# Editing a minibinder against a bacterial glycoside hydrolase

The target, a bacterial glycoside hydrolase: MSSINFRVVDLFHLDTVNSFQQAANAGLWGVIHKATTGATGSDSAYASRRQPALDAGLLWGAYHFGSNADVTQQVDNFLTIAQPDANTLVALDFEPYSGDQMTLDQAQQFLELIEQQLGRKAVLYSGSLIKQDLGSTINSYFGSHRLWLADYSSSPSVQASWSTYWLWQYTDGSVDLTPNSIAGIPGDSSGNLDCNSFSGTLADLTSEWAS

The starting design, a 74-residue minibinder: RFRLFVNDEGEVTIEGEVASREELAELVQELRAIPGATYDLTKYRSKDEKSLTYILDARHGSRRRTFEFEVPLD

Computed backbone of the complex, before any changes:
Amino acid sequence: MSSINFRVVDLFHLDTVNSFQQAANAGLWGVIHKATTGATGSDSAYASRRQPALDAGLLWGAYHFGSNADVTQQVDNFLTIAQPDANTLVALDFEPYSGDQMTLDQAQQFLELIEQQLGRKAVLYSGSLIKQDLGSTINSYFGSHRLWLADYSSSPSVQASWSTYWLWQYTDGSVDLTPNSIAGIPGDSSGNLDCNSFSGTLADLTSEWAS
Amino acid sequence: RFRLFVNDEGEVTIEGEVASREELAELVQELRAIPGATYDLTKYRSKDEKSLTYILDARHGSRRRTFEFEVPLD
């Protein structure tokens, strides 16, 4: 079993946050919060949580939930809502989505436009979808983005374009891998929390976060 | 509620219902306790973002079973 070093949560509006300071005191290093979905959706908790997380000393990131809407409109929506600064991690959430799923070509276009507008690459969050869409193909463009792997299987694996993941989401509450809770952030109404492992030091995570 | 077991043909078998991520986590924990069993778990988010569908691909020996569970987002 791969080592679990719980350092980062990812959140959206259905998660309860009581205190980012309590989570930071309990050993949390970063938060990646949903900013947007598709061309027009925005997460109602994003804007109000950013400053409290930063005030607690946490690294702050924003993710976009990809859809099959027009890619330029998705990028515009994401950048308008997320308003990333030089210290903000940005991520594309490329995952299965009923009826409106982002295509591999659209994911590439999204990543290209982000890099063009910010001068740095987004992190790619994916698991089954990037594995399905690339199969055994090595794609150097996707592989040049840090991988935030969603893999809850008994042995996590990366698609052939990567040698390893940068972050590993090892649970969303649907598997009994621990730690799966942290003080100050109870998660959704059932206590489910998206938990992410980073194997380096805090200095490593800090220097890499928005690089 | 569910019951998880390996049948006479060596296949992972699930009887009953899994209605929450908590119950799915219990099922996965029991599955990991079966010698020689492995799993792969895929999730789909519904278009209205009110539910998740999980596809559990469970393996034991040379046998493979796939199960689907739909649970609400709380």

The site consists mostly of target loops rich in serine and aspartate, with aromatic residues such as Phe12, Tyr97 and Tyr152 among them. The binder's first helix lies against the target loop from Asp172 to Asp176, while its third strand runs past the target's Tyr152 and Ser128 toward Pro96.

Every structure and outcome here is a computed prediction, and no binding has been measured. Each variant is compared with the template, the best design up to that point.

## 1. What do Val28Ile and Ser46Thr do?

Result: The pair is disfavored by the calculation. In the template, Val28 on the first helix packs against target Val175, and loop residue Ser46 grazes target Tyr97 and Ser98. Each edit adds a methyl group, and the variant has no reliable placement on the target. Crowding is a possible cause, but either edit could be responsible.

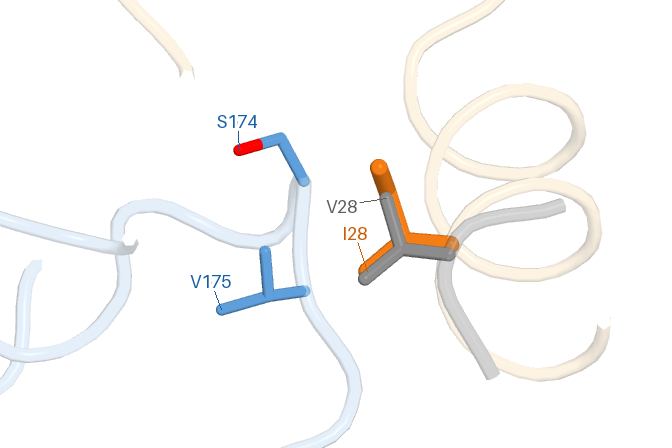
Val28Ile beside target Ser174 and Val175, with the old side chain gray, the new one orange and target residues blue. Dashes in these pictures mark polar contacts in a single prediction; the text counts only contacts that most of the models share.

## 2. How does Thr42Leu fare?

Result: The modelled interface deteriorates sharply. Thr42, on the third strand, rests against target Ser128; with leucine there, the prediction cannot settle on a binding mode. A larger, purely hydrophobic side chain probably suits this polar spot poorly.

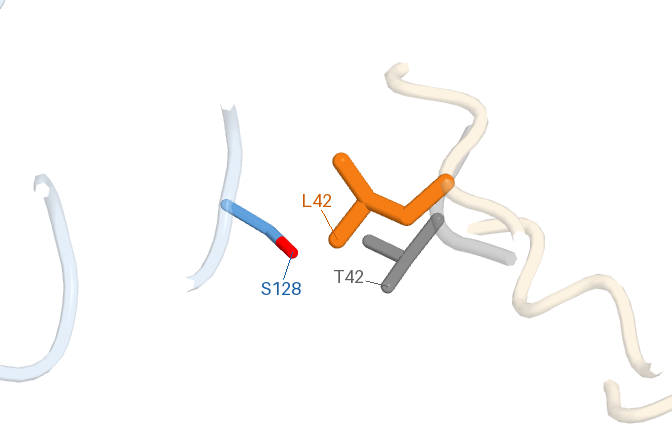
Thr42Leu next to target Ser128.

## 3. What follows from Glu22Ala and Lys47Pro?

Result: The calculation disfavors this variant. Glu22, on the first helix, has no consistent contact with the target, and loop residue Lys47 only brushes target Tyr97, Ser98 and Asp100. The variant's position is uncertain, and such marginal contacts do not explain why.

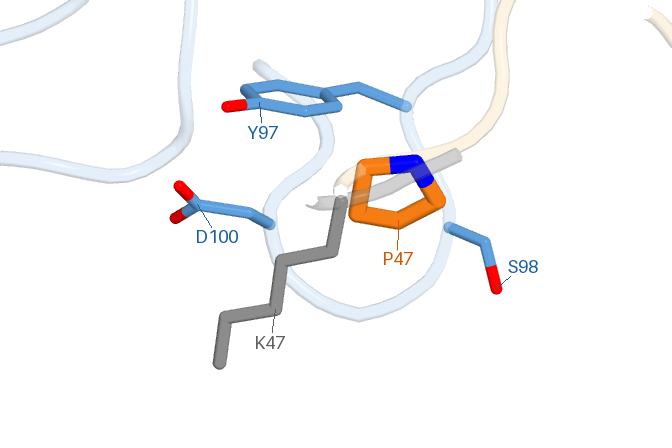
Lys47Pro with target Tyr97, Ser98 and Asp100.

## 4. What is the effect of Leu41Ala?

Result: This edit is strongly disfavored. Leu41 packs from the third strand onto target Tyr152, and the alanine variant yields no dependable complex. Leucine likely supplies hydrophobic contact with the ring that a lone methyl group cannot.

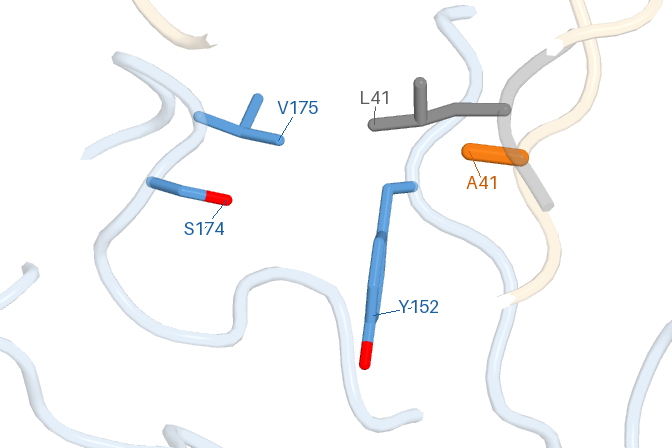
Leu41Ala near target Tyr152, Ser174 and Val175.

## 5. How do Arg21Leu and Thr42Glu play out?

Result: Together they make the modelled interface much worse. Arg21, on the first helix, forms a salt bridge with target Asp188, hydrogen-bonds to the backbone of target Asp172 and packs on target Ser174 and Asn192. Leucine can make neither polar bond, while glutamate puts a longer, charged side chain where Thr42 meets target Ser128. No clear arrangement emerges, and the two effects cannot be separated.

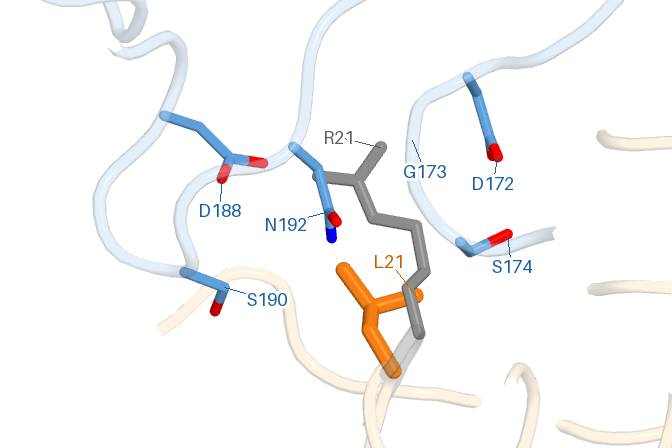
Arg21Leu among target Asp172, Gly173, Ser174, Asp188, Ser190 and Asn192.

## 6. What happens with Ser46Ile?

Result: The calculation weighs heavily against it. Ser46 hardly touches target Tyr97 and Ser98, yet isoleucine leaves the binder without a trustworthy placement. The threonine of variant 1 also branches at the beta carbon, so this loop may have trouble accommodating that shape.

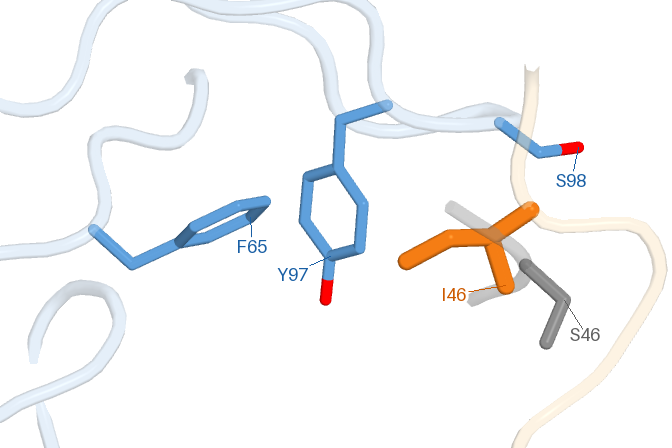
Ser46Ile, overlaid on the template's pose, with target Phe65, Tyr97 and Ser98.

## 7. Where does Lys43Glu lead?

Result: The modelled interface suffers a large decline. From the third strand, Lys43 forms a salt bridge with target Asp172 and a hydrogen bond with target Tyr152. The glutamate variant cannot be positioned with confidence, plausibly because reversing the charge turns attraction into repulsion.

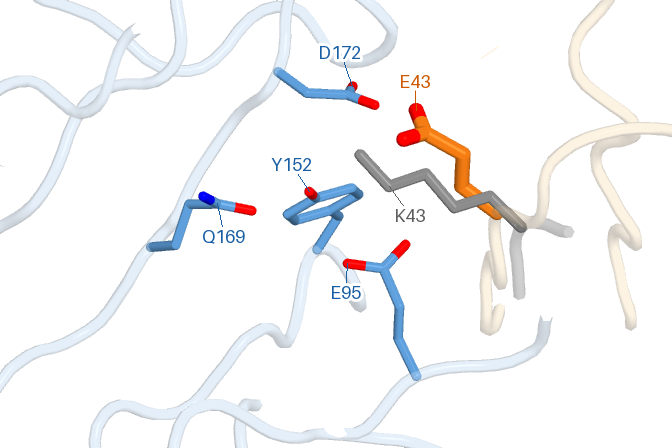
Lys43Glu, overlaid on the template's pose, with target Glu95, Tyr152, Gln169 and Asp172.

## 8. What does Arg21Glu do?

Result: It is disfavored by a wide margin, with no well-defined complex. Glutamate cannot reproduce Arg21's salt bridge to target Asp188 or donate its hydrogen bond to the target's Asp172 backbone. The leucine of variant 5 also lacks those abilities, and both outcomes fit a preference for positive charge beside these acidic loops.

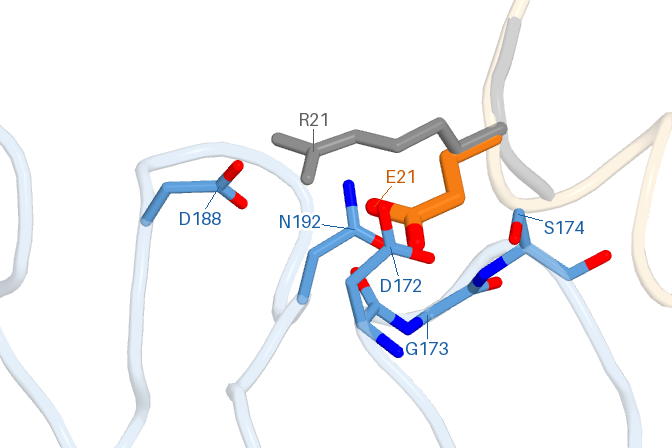
Arg21Glu, overlaid on the template's pose, with target Asp172, Gly173, Ser174, Asp188 and Asn192.

## 9. What comes of Gln29Arg and Asp74Asn?

Result: The modelled interface improves, and both edits enter the template. On the first helix, Gln29 simply packs against target Asp176, whereas Arg29 forms a salt bridge with it. Binder Arg32 now touches that aspartate too.

At the binder's C-terminus, Asp74 only skims the target, but Asn74 hydrogen-bonds to target Ser189 and Ser190, partly through its backbone. Both edits make the binder less negative near target aspartates, which may help, though their shares of the gain are unknown.

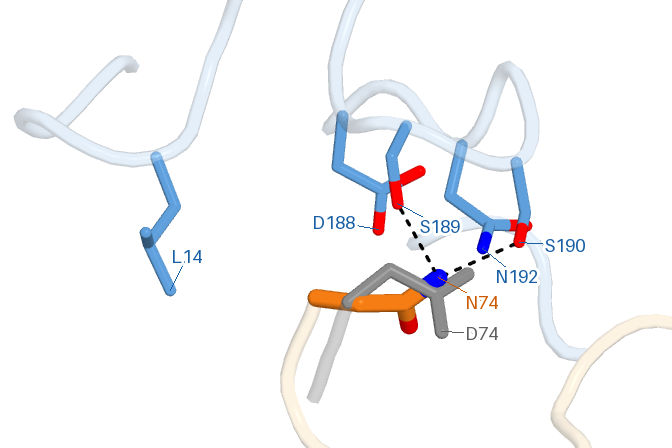
Asp74Asn with target Leu14, Asp188, Ser189, Ser190 and Asn192.

## 10. How do Glu22Ala and Ala25Gly fare?

Result: The pair is heavily disfavored, and the binder's placement becomes unreliable. Both positions are on the first helix, where Glu22 has no stable target contact and Ala25 now lightly touches target Gly173, Ser174 and Val175. Glycine may loosen the helix, but Glu22Ala also appears in the disfavored variant 3, so either edit could be the cause.

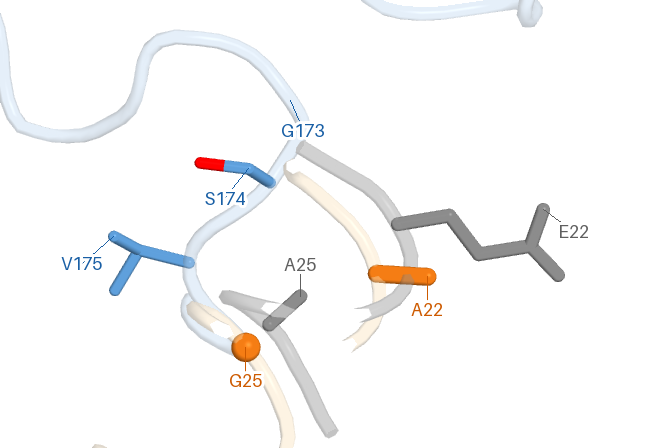
Ala25Gly and Glu22Ala, with target Gly173, Ser174 and Val175.

## 11. What is the effect of Lys47Pro and Leu73Arg?

Result: The calculation strongly favors this pair, which is carried forward. Pro47 packs on target Tyr97, which lysine only grazed, and proline often sits well against aromatic rings. Near the C-terminus, Leu73 packs on target Phe12. Arg73 keeps that contact, adds target Leu14, forms a salt bridge with target Asp188 and hydrogen-bonds through its backbone to target Ser190.

The whole binder shifts. Its Arg21 gains a salt bridge to target Asp172, its Asp40 gains one to target Lys131, and its Tyr39 backbone bonds to target Ser153. Packing is lost between binder Leu24, Arg32 and Tyr39 and target Ser174, Asp176 and Tyr152, respectively. Neither edit can take sole credit, particularly as Lys47Pro was disfavored with a different partner in variant 3.

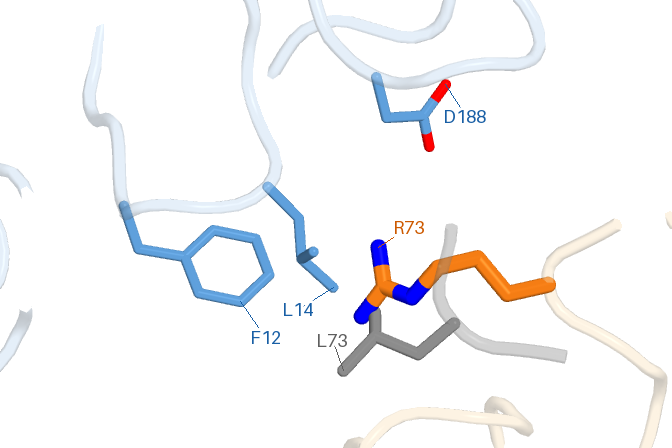
Leu73Arg beside target Phe12, Leu14 and Asp188.

## 12. What happens with Leu41Phe and Tyr54Glu?

Result: The modelled interface deteriorates greatly. Leu41 now packs on target Tyr152 and makes backbone hydrogen bonds to it and to target Asp151. Tyr54, on the fourth strand, hydrogen-bonds to target Asp172 and packs on it and Ser174. Phenylalanine may be too bulky, or glutamate may repel Asp172; the variant gives no credible complex from which to tell.

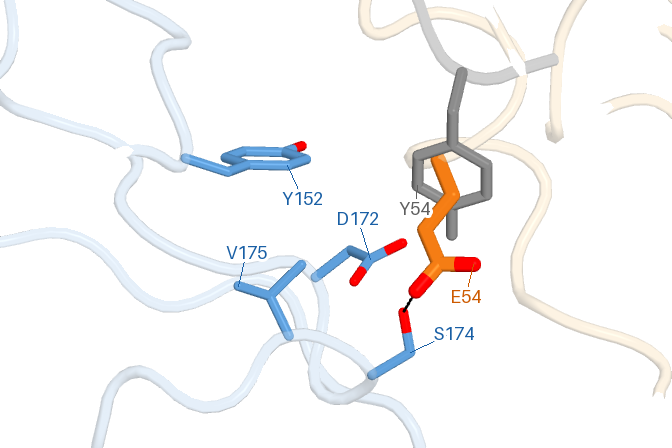
Tyr54Glu with target Tyr152, Asp172, Ser174 and Val175.

## 13. What follows from Asp40Thr and Glu49Asn?

Result: These edits are strongly disfavored. Asp40, on the third strand, forms a salt bridge with target Lys131 and hydrogen-bonds to target Ser157, despite lying near the like-charged target Asp151. Loop residue Glu49 forms a salt bridge with target Lys34, hydrogen-bonds to target His13 and packs on target Phe12.

Thr40 merely brushes target Ser153, and Asn49 scarcely reaches Phe12. Binder Leu41 also loses its backbone bonds, and Thr42 its packing on target Ala150. Binder Leu24 and Tyr39 gain contacts, but these apparently cannot offset the losses. At least one of the two acids seems important.

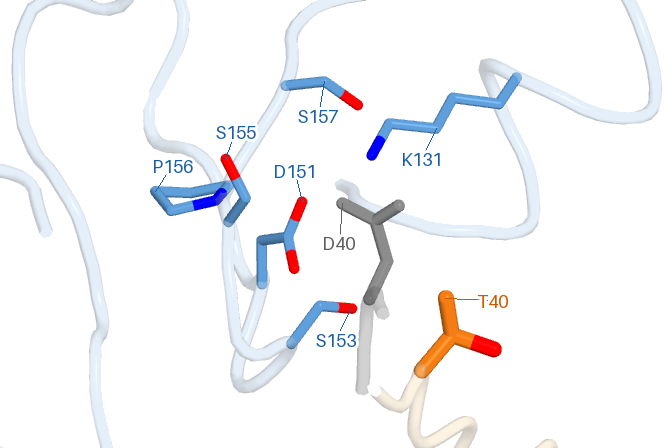
Asp40Thr with target Lys131, Asp151, Ser153, Ser155, Pro156 and Ser157.

## 14. How does Thr42Asp fare?

Result: The edit is favored by the calculation and joins the template. In the shifted pose, Thr42 packs on target Gly127 and Ala150. Asp42 keeps both contacts and hydrogen-bonds to the side chain and backbone of target Ser128, although binder Arg21 loses its salt bridge to target Asp172.

A short hydrogen-bond acceptor appears to suit this spot, which fits the poor showing of leucine. Glutamate may be too long, but it was tried only alongside Arg21Leu and before the shift.

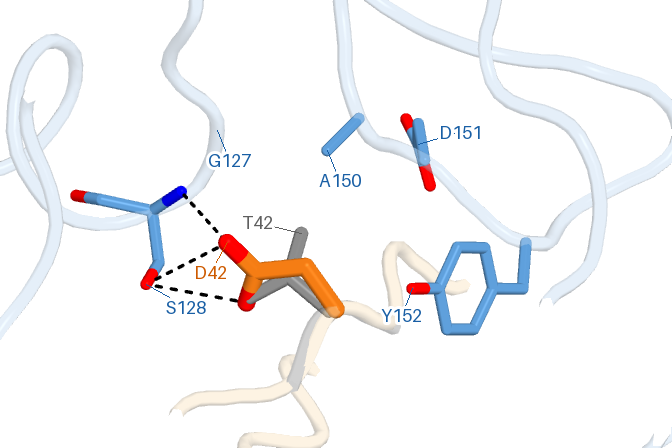
Thr42Asp with target Gly127, Ser128, Ala150, Asp151 and Tyr152.

## 15. What does Tyr39Asp do?

Result: The modelled interface is essentially unchanged, and the template keeps tyrosine. Tyr39, on the third strand, packs on target Ser153 and hydrogen-bonds to the backbone of target Tyr152. Asp39 loses both contacts but retains its own backbone bond to Ser153. Binder Arg32 picks up a bond to the Tyr152 backbone, which may compensate.

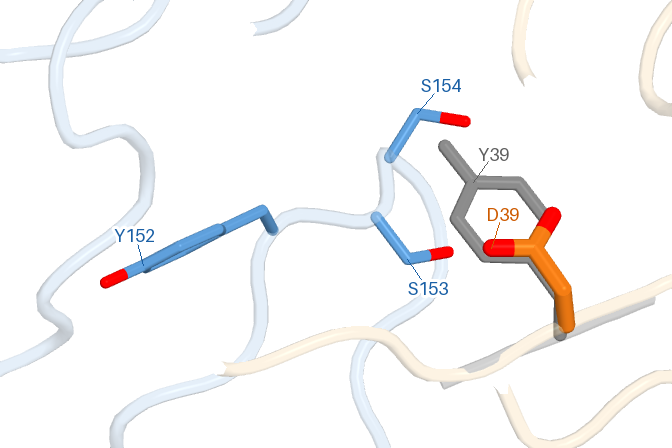
Tyr39Asp near target Tyr152, Ser153 and Ser154.

## The final design

The best design is variant 14, carrying Gln29Arg, Thr42Asp, Lys47Pro, Leu73Arg and Asp74Asn: RFRLFVNDEGEVTIEGEVASREELAELVRELRAIPGATYDLDKYRSPDEKSLTYILDARHGSRRRTFEFEVPRN

Its interface is confidently predicted and much improved over the start, though Asn74 is no longer among its main contacts.

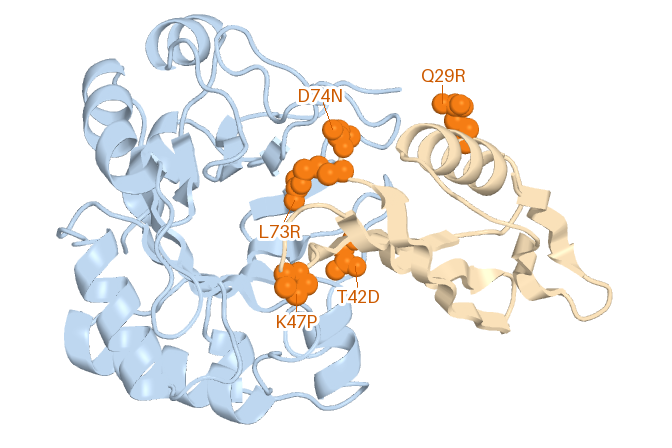
The final complex, with the target pale blue, the binder pale orange and side chains that differ from the start shown as orange spheres.

## What this target wants from a binder

The predictions favor a binder whose third strand carries the center of the interface: leucine at 41 against target Tyr152, a short acid at 42 beside target Ser128, and a positive charge at 43 facing target Asp172 and Asp194. The aromatic ring at binder position 39 appears dispensable.

Around that strand, they favor matched charges, including binder Arg21 facing target Asp188. Paired edits also support binder arginines at 29 and 73 for target Asp176 and Asp188, and acids at 40 and 49 for target Lys131 and Lys34. With the same caveat, proline at 47 suits target Tyr97, and tyrosine at 54 suits target Asp172.

The calculations argue against charge reversal at binder positions 21 or 43, shrinking Leu41 to alanine, and bulky hydrophobic side chains at 42 or 46.